Reading the interface of a nanobody against a Flavobacterium DUF4348 protein

The target is a DUF4348 domain-containing protein from Flavobacterium: MKKYFLMFFVLIASLSSASYAQNTKTTVEDFNIFFDKFNSDSKFQVSRVIFPLKYQVNNEDFELTDYTMSKDKYKVLTLNRKSDEKYLKRTLSIKKHKATLQQRGLDNGIYVDYIFELKDNKWFLKTWIDQST

The starting binder is a nanobody of 117 residues: QVQLVESGGGLVQAGGSLRLSCAASGINLKKYIMAWYRQDPGKQRALVARIGRKGRTFYDDSVKGRFTISRDNAKNTVHLQMNSLKPEDTAVYYCNAIRKSSKERYWGQGTQVTVSS

Folding the sequences together gives this model.
Amino acid sequence: MKKYFLMFFVLIASLSSASYAQNTKTTVEDFNIFFDKFNSDSKFQVSRVIFPLKYQVNNEDFELTDYTMSKDKYKVLTLNRKSDEKYLKRTLSIKKHKATLQQRGLDNGIYVDYIFELKDNKWFLKTWIDQST
Amino acid sequence: QVQLVESGGGLVQAGGSLRLSCAASGINLKKYIMAWYRQDPGKQRALVARIGRKGRTFYDDSVKGRFTISRDNAKNTVHLQMNSLKPEDTAVYYCNAIRKSSKERYWGQGTQVTVSS
């Protein structure tokens, strides 16, 4: 059992257990700070994708098909490019363990949900669902 | 040559219903994914609903459960049944035909929907 008040004082004075190092790691990564780095540093982005990456894309009959991508086939994304806002609106919804970035086309058929998951206090790209036309 | 013509817009009180129609000429709608878009003043058009060639439907969350898209390939038409209308549904509504394989996209001229409180 974690003793937050007691563990705080013991962290300064003791190397007696890994639990104190674990408590310094209980800080939840801020999504906006994560997202900025995710989009600017390709090596960081790859380290924060859940592989094998599962995603869905609709076909020409408007039916979703499941796909899987290995790390060696992964292509780097840029999900915050300001120049793209001429062609799409972004809506970000951040919840306790899940964040969703919605991209919705303006005068076009873009319709994509990128889903991020909080795992061990760090954010990861889990999947996306592409229903674009 | 290709023409999409919307009709059925107008003024309605909140809670009311409207049925939009889109008639196509110069193309065979059965080959196309069909959609309705809306345009607010000073903004670009945003998706409301889609219907695939096999009849699978898709709705923006803001209209789900209130709007129903349908197609009649024999009459070369698409419809949007708009129920439980709200003032925020006020917009110009556009019919859109998409064929992904040929990258064809066609737009209608739009029909005004106005929902008063």

Numbering runs sequentially along each chain and follows no antibody scheme. All structures and binding effects here come from computation, not measurement.

The site includes an acidic stretch of the target, where E60, D61 and E63 surround the aromatic F62, along with the segment from L106 to Y111 and the end of the chain, Q131 to T133. The binder's CDR2 loop faces the acidic stretch, its CDR3 loop reaches T133, and its framework residues Q44, R45 and W107 gather around target D107. Each step modifies the running best, which at the outset is the starting design.

Does R50Y, in CDR2, give this binder better affinity for the target than the running best has?

Prediction: No, about equal affinity. The arginine lies against target F62 and T133 and hydrogen bonds to T133 and the backbones of G109 and Q131. Tyrosine keeps the packing and the Q131 bond, trading the other bonds for one to target N58. A large side chain with a polar tip seems an adequate replacement, but R50 stays.

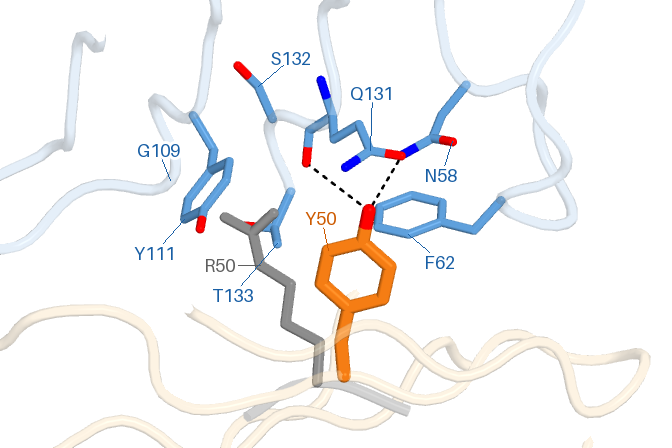
R50Y with target residues including N58, F62, Q131 and T133, the old side chain in gray, the new one in orange and the target's residues in blue. The close-ups each come from a single predicted structure, whose polar contacts are dashed; the discussion ignores those that don't recur across predictions.

Is S101H, in CDR3, likely to be harmful to binding?

Prediction: No, likely neutral. Serine only grazes target E60, and histidine does the same. The larger ring appears to find nothing new to hold, and the substitution is not kept.

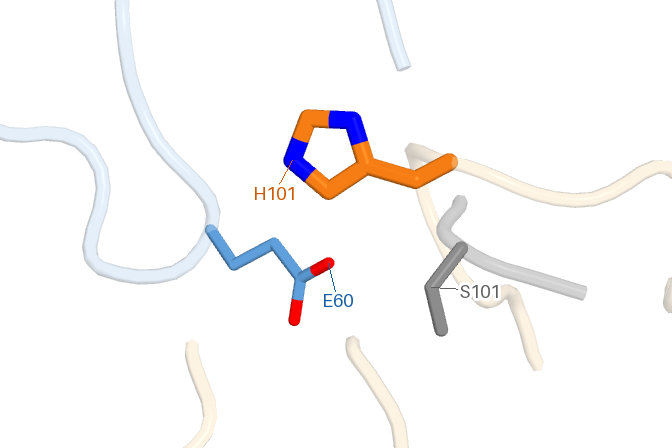
S101H beside target E60.

Is the pairing of F58H in CDR2 with K100T in CDR3 deleterious to binding of the target?

Prediction: No, it is neutral. Binder F58 rests on target F62, Y111 and Q131; histidine stays against both aromatic rings and adds a hydrogen bond to Y111. Threonine at binder position 100 still meets target T133 but loses the lysine's contact with E60 and its bond to the S132 backbone. Gains and losses may cancel, and neither substitution is carried forward.

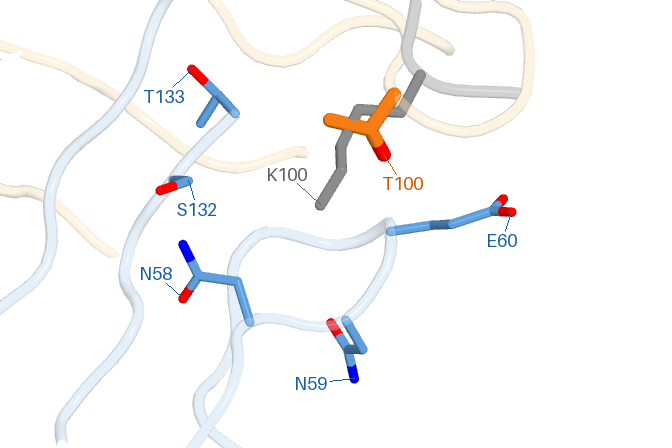
K100T with target N58, N59, E60, S132 and T133.

Does I98L, in CDR3, improve on the affinity of the running best?

Prediction: No, affinity is about equal. Isoleucine and leucine both sit against target T133. They share size and hydrophobicity, and the different branching seems to matter little here. The starting design remains the running best.

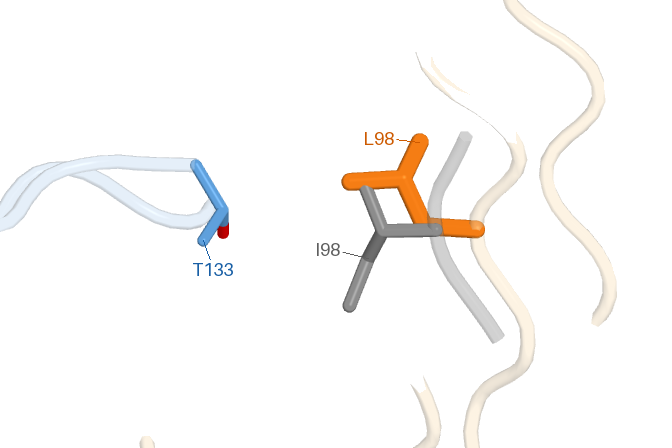
I98L beside target T133.

Is the charge reversal K100E likely to harm binding?

Prediction: No, likely neutral. The lysine's contacts with target E60, S132 and T133 disappear, and the glutamate brings its negative charge close to that of E60. Chemistry would suggest a penalty, so these contacts do not explain the result, although new hydrogen bonds elsewhere might compensate. K100 stays.

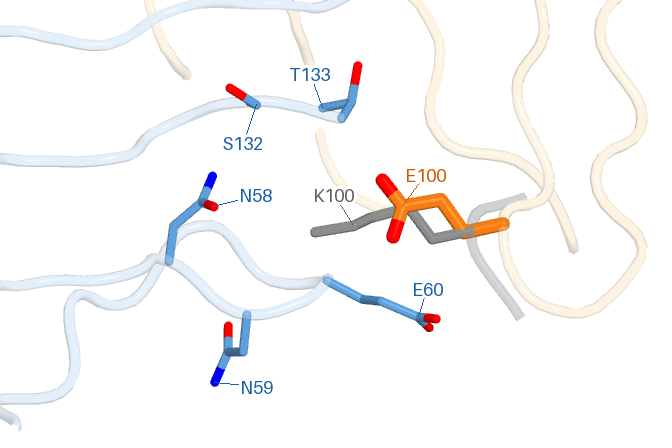
K100E with target N58, N59, E60, S132 and T133.

Are R53Y and R56H, made together in CDR2, deleterious to binding?

Prediction: Yes, deleterious. Binder R53 forms a salt bridge with target D61, whereas tyrosine merely brushes E60. Binder R56 lies along target F62 and E63 and hydrogen bonds to the F62 backbone; histidine meets D61 and bonds to E63 instead. Removing positive charge beside an acidic stretch is a plausible cause, though the blame cannot be divided between the substitutions. Both are dropped.

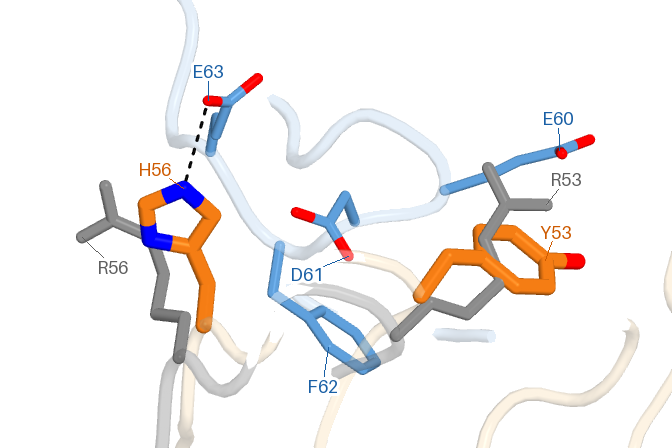
R56H and R53Y with target E60, D61, F62 and E63.

Does K103R, in CDR3, give better affinity than the running best has?

Prediction: No, about equal affinity. Neither side chain makes a lasting contact with the target, and the charge is unchanged, so there is presumably little for the interface to respond to. K103 is retained.

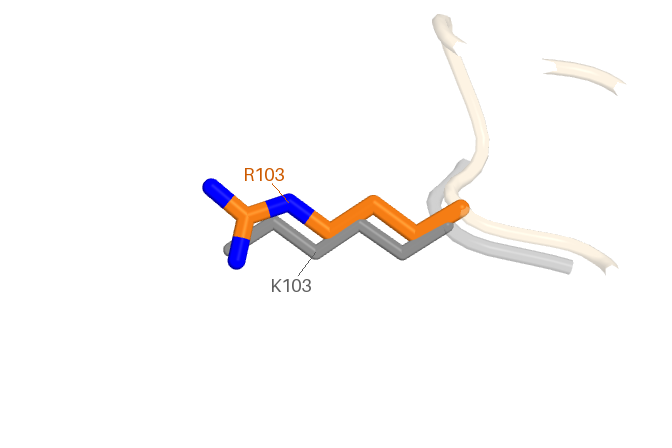
K103R, with no target residue near enough to be drawn.

Is combining R56D in CDR2 with R105K in CDR3 likely to be harmful to binding?

Prediction: Yes, likely harmful. Aspartate gives up the arginine's bond to the target F62 backbone and hardly reaches D61, F62 or E63, while placing a negative charge in acidic surroundings. Lysine at binder position 105 loses the bond to the target T133 backbone and finds no stable partner. Either loss could account for the outcome, and both arginines stay.

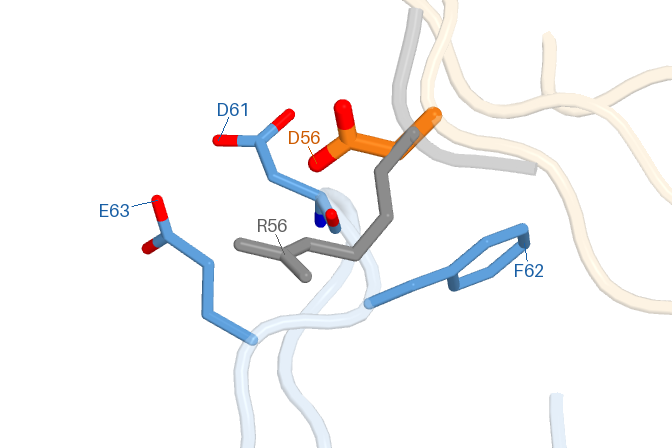
R56D with target D61, F62 and E63.

Is R50W together with R56S deleterious to binding of the target?

Prediction: Yes, deleterious. Tryptophan leans on target N58, F62 and T133 but makes none of the hydrogen bonds of binder R50. Serine preserves the bond from binder position 56 to the target F62 backbone, yet lacks the arginine's charge and its packing along F62 and E63. Added aromatic bulk apparently cannot repay what the arginines supply, and the starting design still stands.

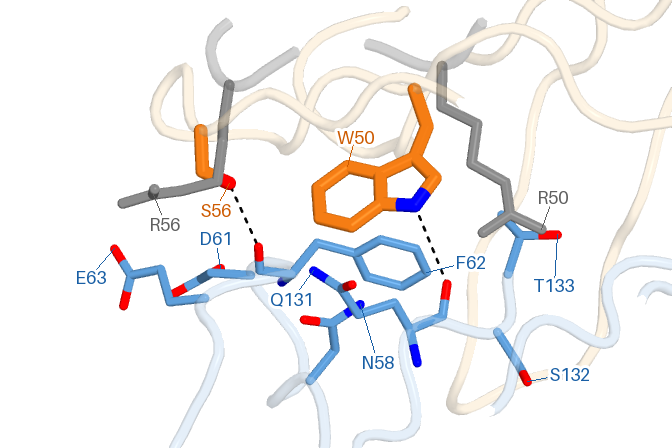
R50W and R56S with target residues including N58, F62, E63 and T133.

Does F58Q give this binder better affinity for the target than the running best has?

Prediction: Yes, better affinity. Glutamine keeps the phenylalanine's contact with target F62 and turns plain packing against Q131 into a hydrogen bond. It leaves target Y111, which binder R50 now meets. Nearby, binder R53 gains a backbone-to-backbone bond with target E60, while R53 and K54 lose their salt bridges to target D61.

An amide can both donate and accept hydrogen bonds, so it may suit target Q131 better than a ring does. The histidine tried earlier is also polar, but it bonds to Y111 instead. F58Q is carried forward as the new running best.

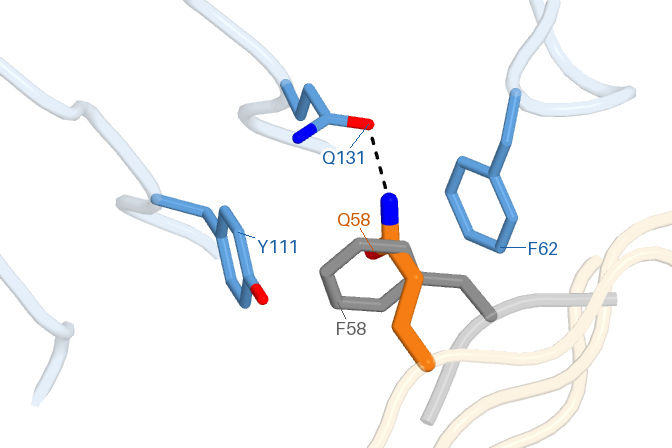
F58Q with target F62, Y111 and Q131.

Are I51L in CDR2 and S101R in CDR3, taken together, likely to harm binding?

Prediction: No, likely neutral. Binder position 51 only skims target F62 with either side chain. In the running best, the backbone of binder S101 bonds to target E60; with arginine that bond goes, and no salt bridge replaces it. A new backbone bond from binder R53 to target D61 may offset the loss. Neither substitution is kept.

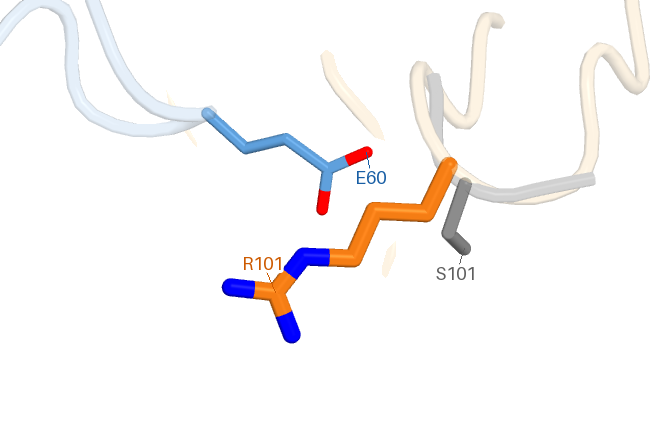
S101R beside target E60.

Is G52A in CDR2, combined with I98A in CDR3, deleterious to binding?

Prediction: No; it is advantageous. Glycine scarcely meets the acidic stretch, but alanine settles against target D61 and F62. At binder position 98, the shorter alanine largely withdraws from target T133. Elsewhere, binder Q58 gains contact with target Y111, binder K100 with target N59, and binder S101 adds a hydrogen bond to target E60.

The new methyl group at position 52 may fill a small gap, and trimming position 98 may let CDR3 settle differently, but neither substitution is tested alone. Both join F58Q in the running best.

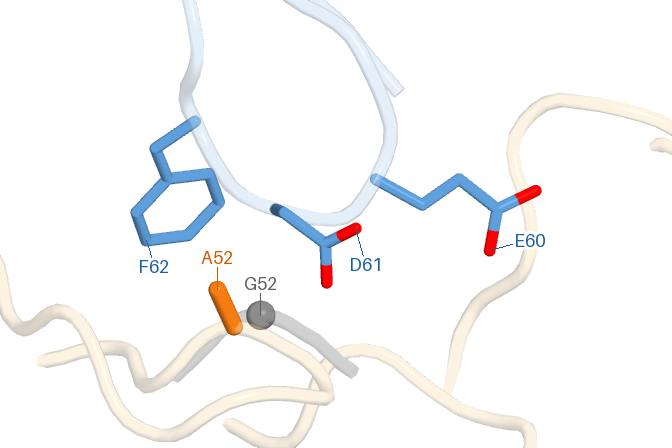
G52A with target E60, D61 and F62.

Do I33V in CDR1 and R53K in CDR2 together improve on the affinity of the running best?

Prediction: No, poorer affinity. Valine keeps the isoleucine's contacts with target E60 and F62 and adds T133. Lysine keeps the arginine's packing and backbone bond with target E60 and adds a salt bridge to it. These local gains do not explain the decline. The cost may lie in CDR3, where binder S101 loses its bonds to target E60 and binder K100 leaves target N59. The pair is dropped.

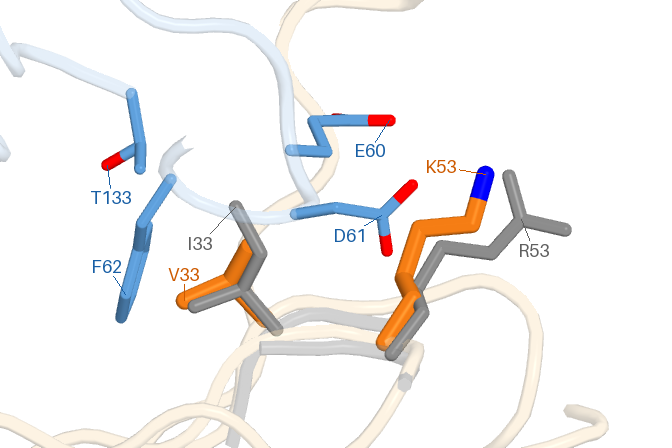
I33V and R53K with target E60, D61, F62 and T133.

Is R50F alongside R105K likely to be harmful to binding?

Prediction: Yes, likely harmful. Phenylalanine touches target G109 and T133 as well as the arginine's partners F62 and Y111, but its ring cannot supply the hydrogen bond to the Q131 backbone. Lysine at binder position 105 again lets go of target T133. Both substitutions remove polar links to the end of the target chain, which may outweigh the broader packing. The running best is unchanged.

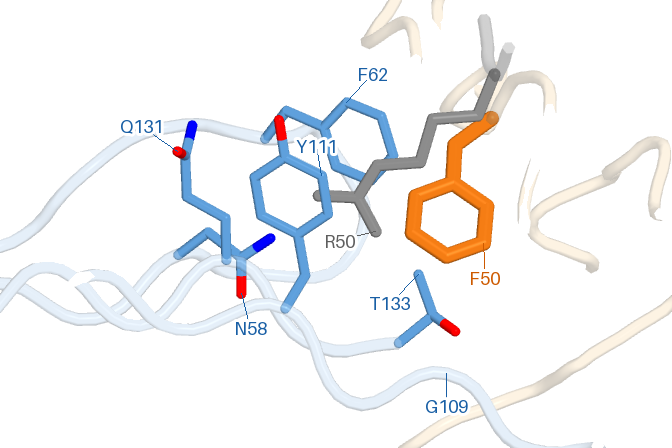
R50F with target residues including F62, G109, Y111, Q131 and T133.

Is R56K together with S102T deleterious to binding of the target?

Prediction: No, it is neutral. In the running best, binder R56 simply lies against target F62, and lysine does likewise with the same charge. Position 102, in CDR3, has no persistent target contact as serine or threonine. A long, positive side chain seems sufficient at position 56, though neither substitution is adopted.

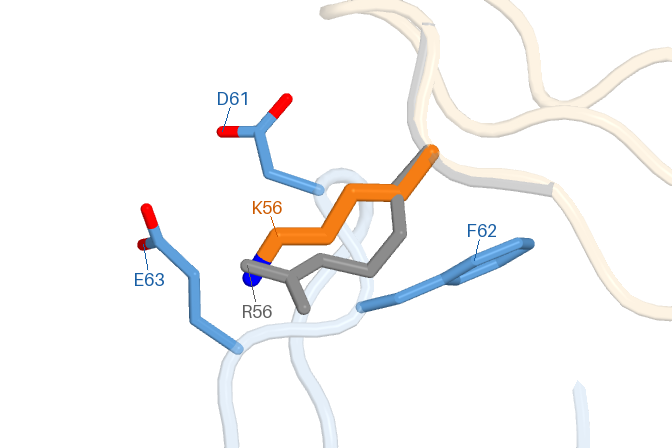
R56K with target D61, F62 and E63.

The best design overall carries G52A, F58Q and I98A. Its interface is modelled with confidence, and it is predicted to bind far better than the starting design.

Its sequence is: QVQLVESGGGLVQAGGSLRLSCAASGINLKKYIMAWYRQDPGKQRALVARIARKGRTQYDDSVKGRFTISRDNAKNTVHLQMNSLKPEDTAVYYCNAARKSSKERYWGQGTQVTVSS

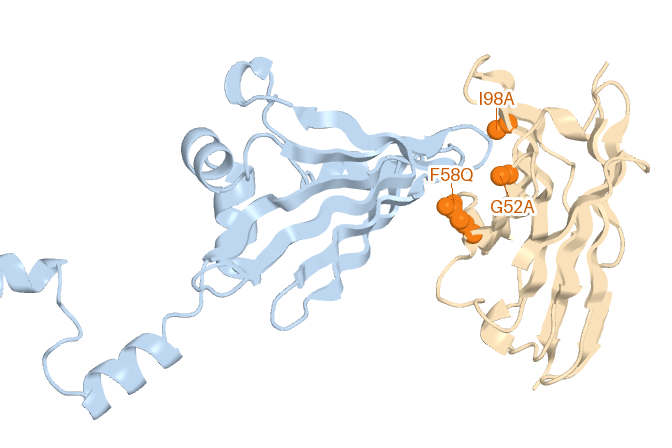
The whole final complex, with the target in pale blue, the binder in pale orange and the substituted side chains A52, Q58 and A98 as orange spheres.

What, then, does this target want from a binder? The predictions favor a close fit around target F62, which binder I33, R50, A52, R56 and Q58 all contact. The clearest single lesson is glutamine at position 58, which combines that packing with a hydrogen bond to target Q131. Small alanines at positions 52 and 98 are favored as a pair. Binder Y37, Q44, R45, L47 and W107 hold the target segment from L106 to Y111, with R45 forming a salt bridge to target D107, although no step tests these framework positions.

The predictions also favor a positively charged CDR2 facing the acidic stretch, with arginine or lysine at position 56. At the end of the target chain they favor hydrogen bond donors with reach: binder R105 for target T133, and binder R50 for the target Q131 backbone, where tyrosine also serves in the starting design. Binder K100 and S101 engage target E60 in the best design, though both tolerate substitution in earlier ones.

The predictions argue against histidine, aspartate or serine at position 56, tryptophan or phenylalanine at 50, lysine at 105, tyrosine at 53, and I33V with R53K. Each of these warnings comes from paired substitutions, so none is established alone. Taken together, they favor keeping the binder's positive charges and its hydrogen bonds to the end of the target chain while refining the fit with small or polar side chains.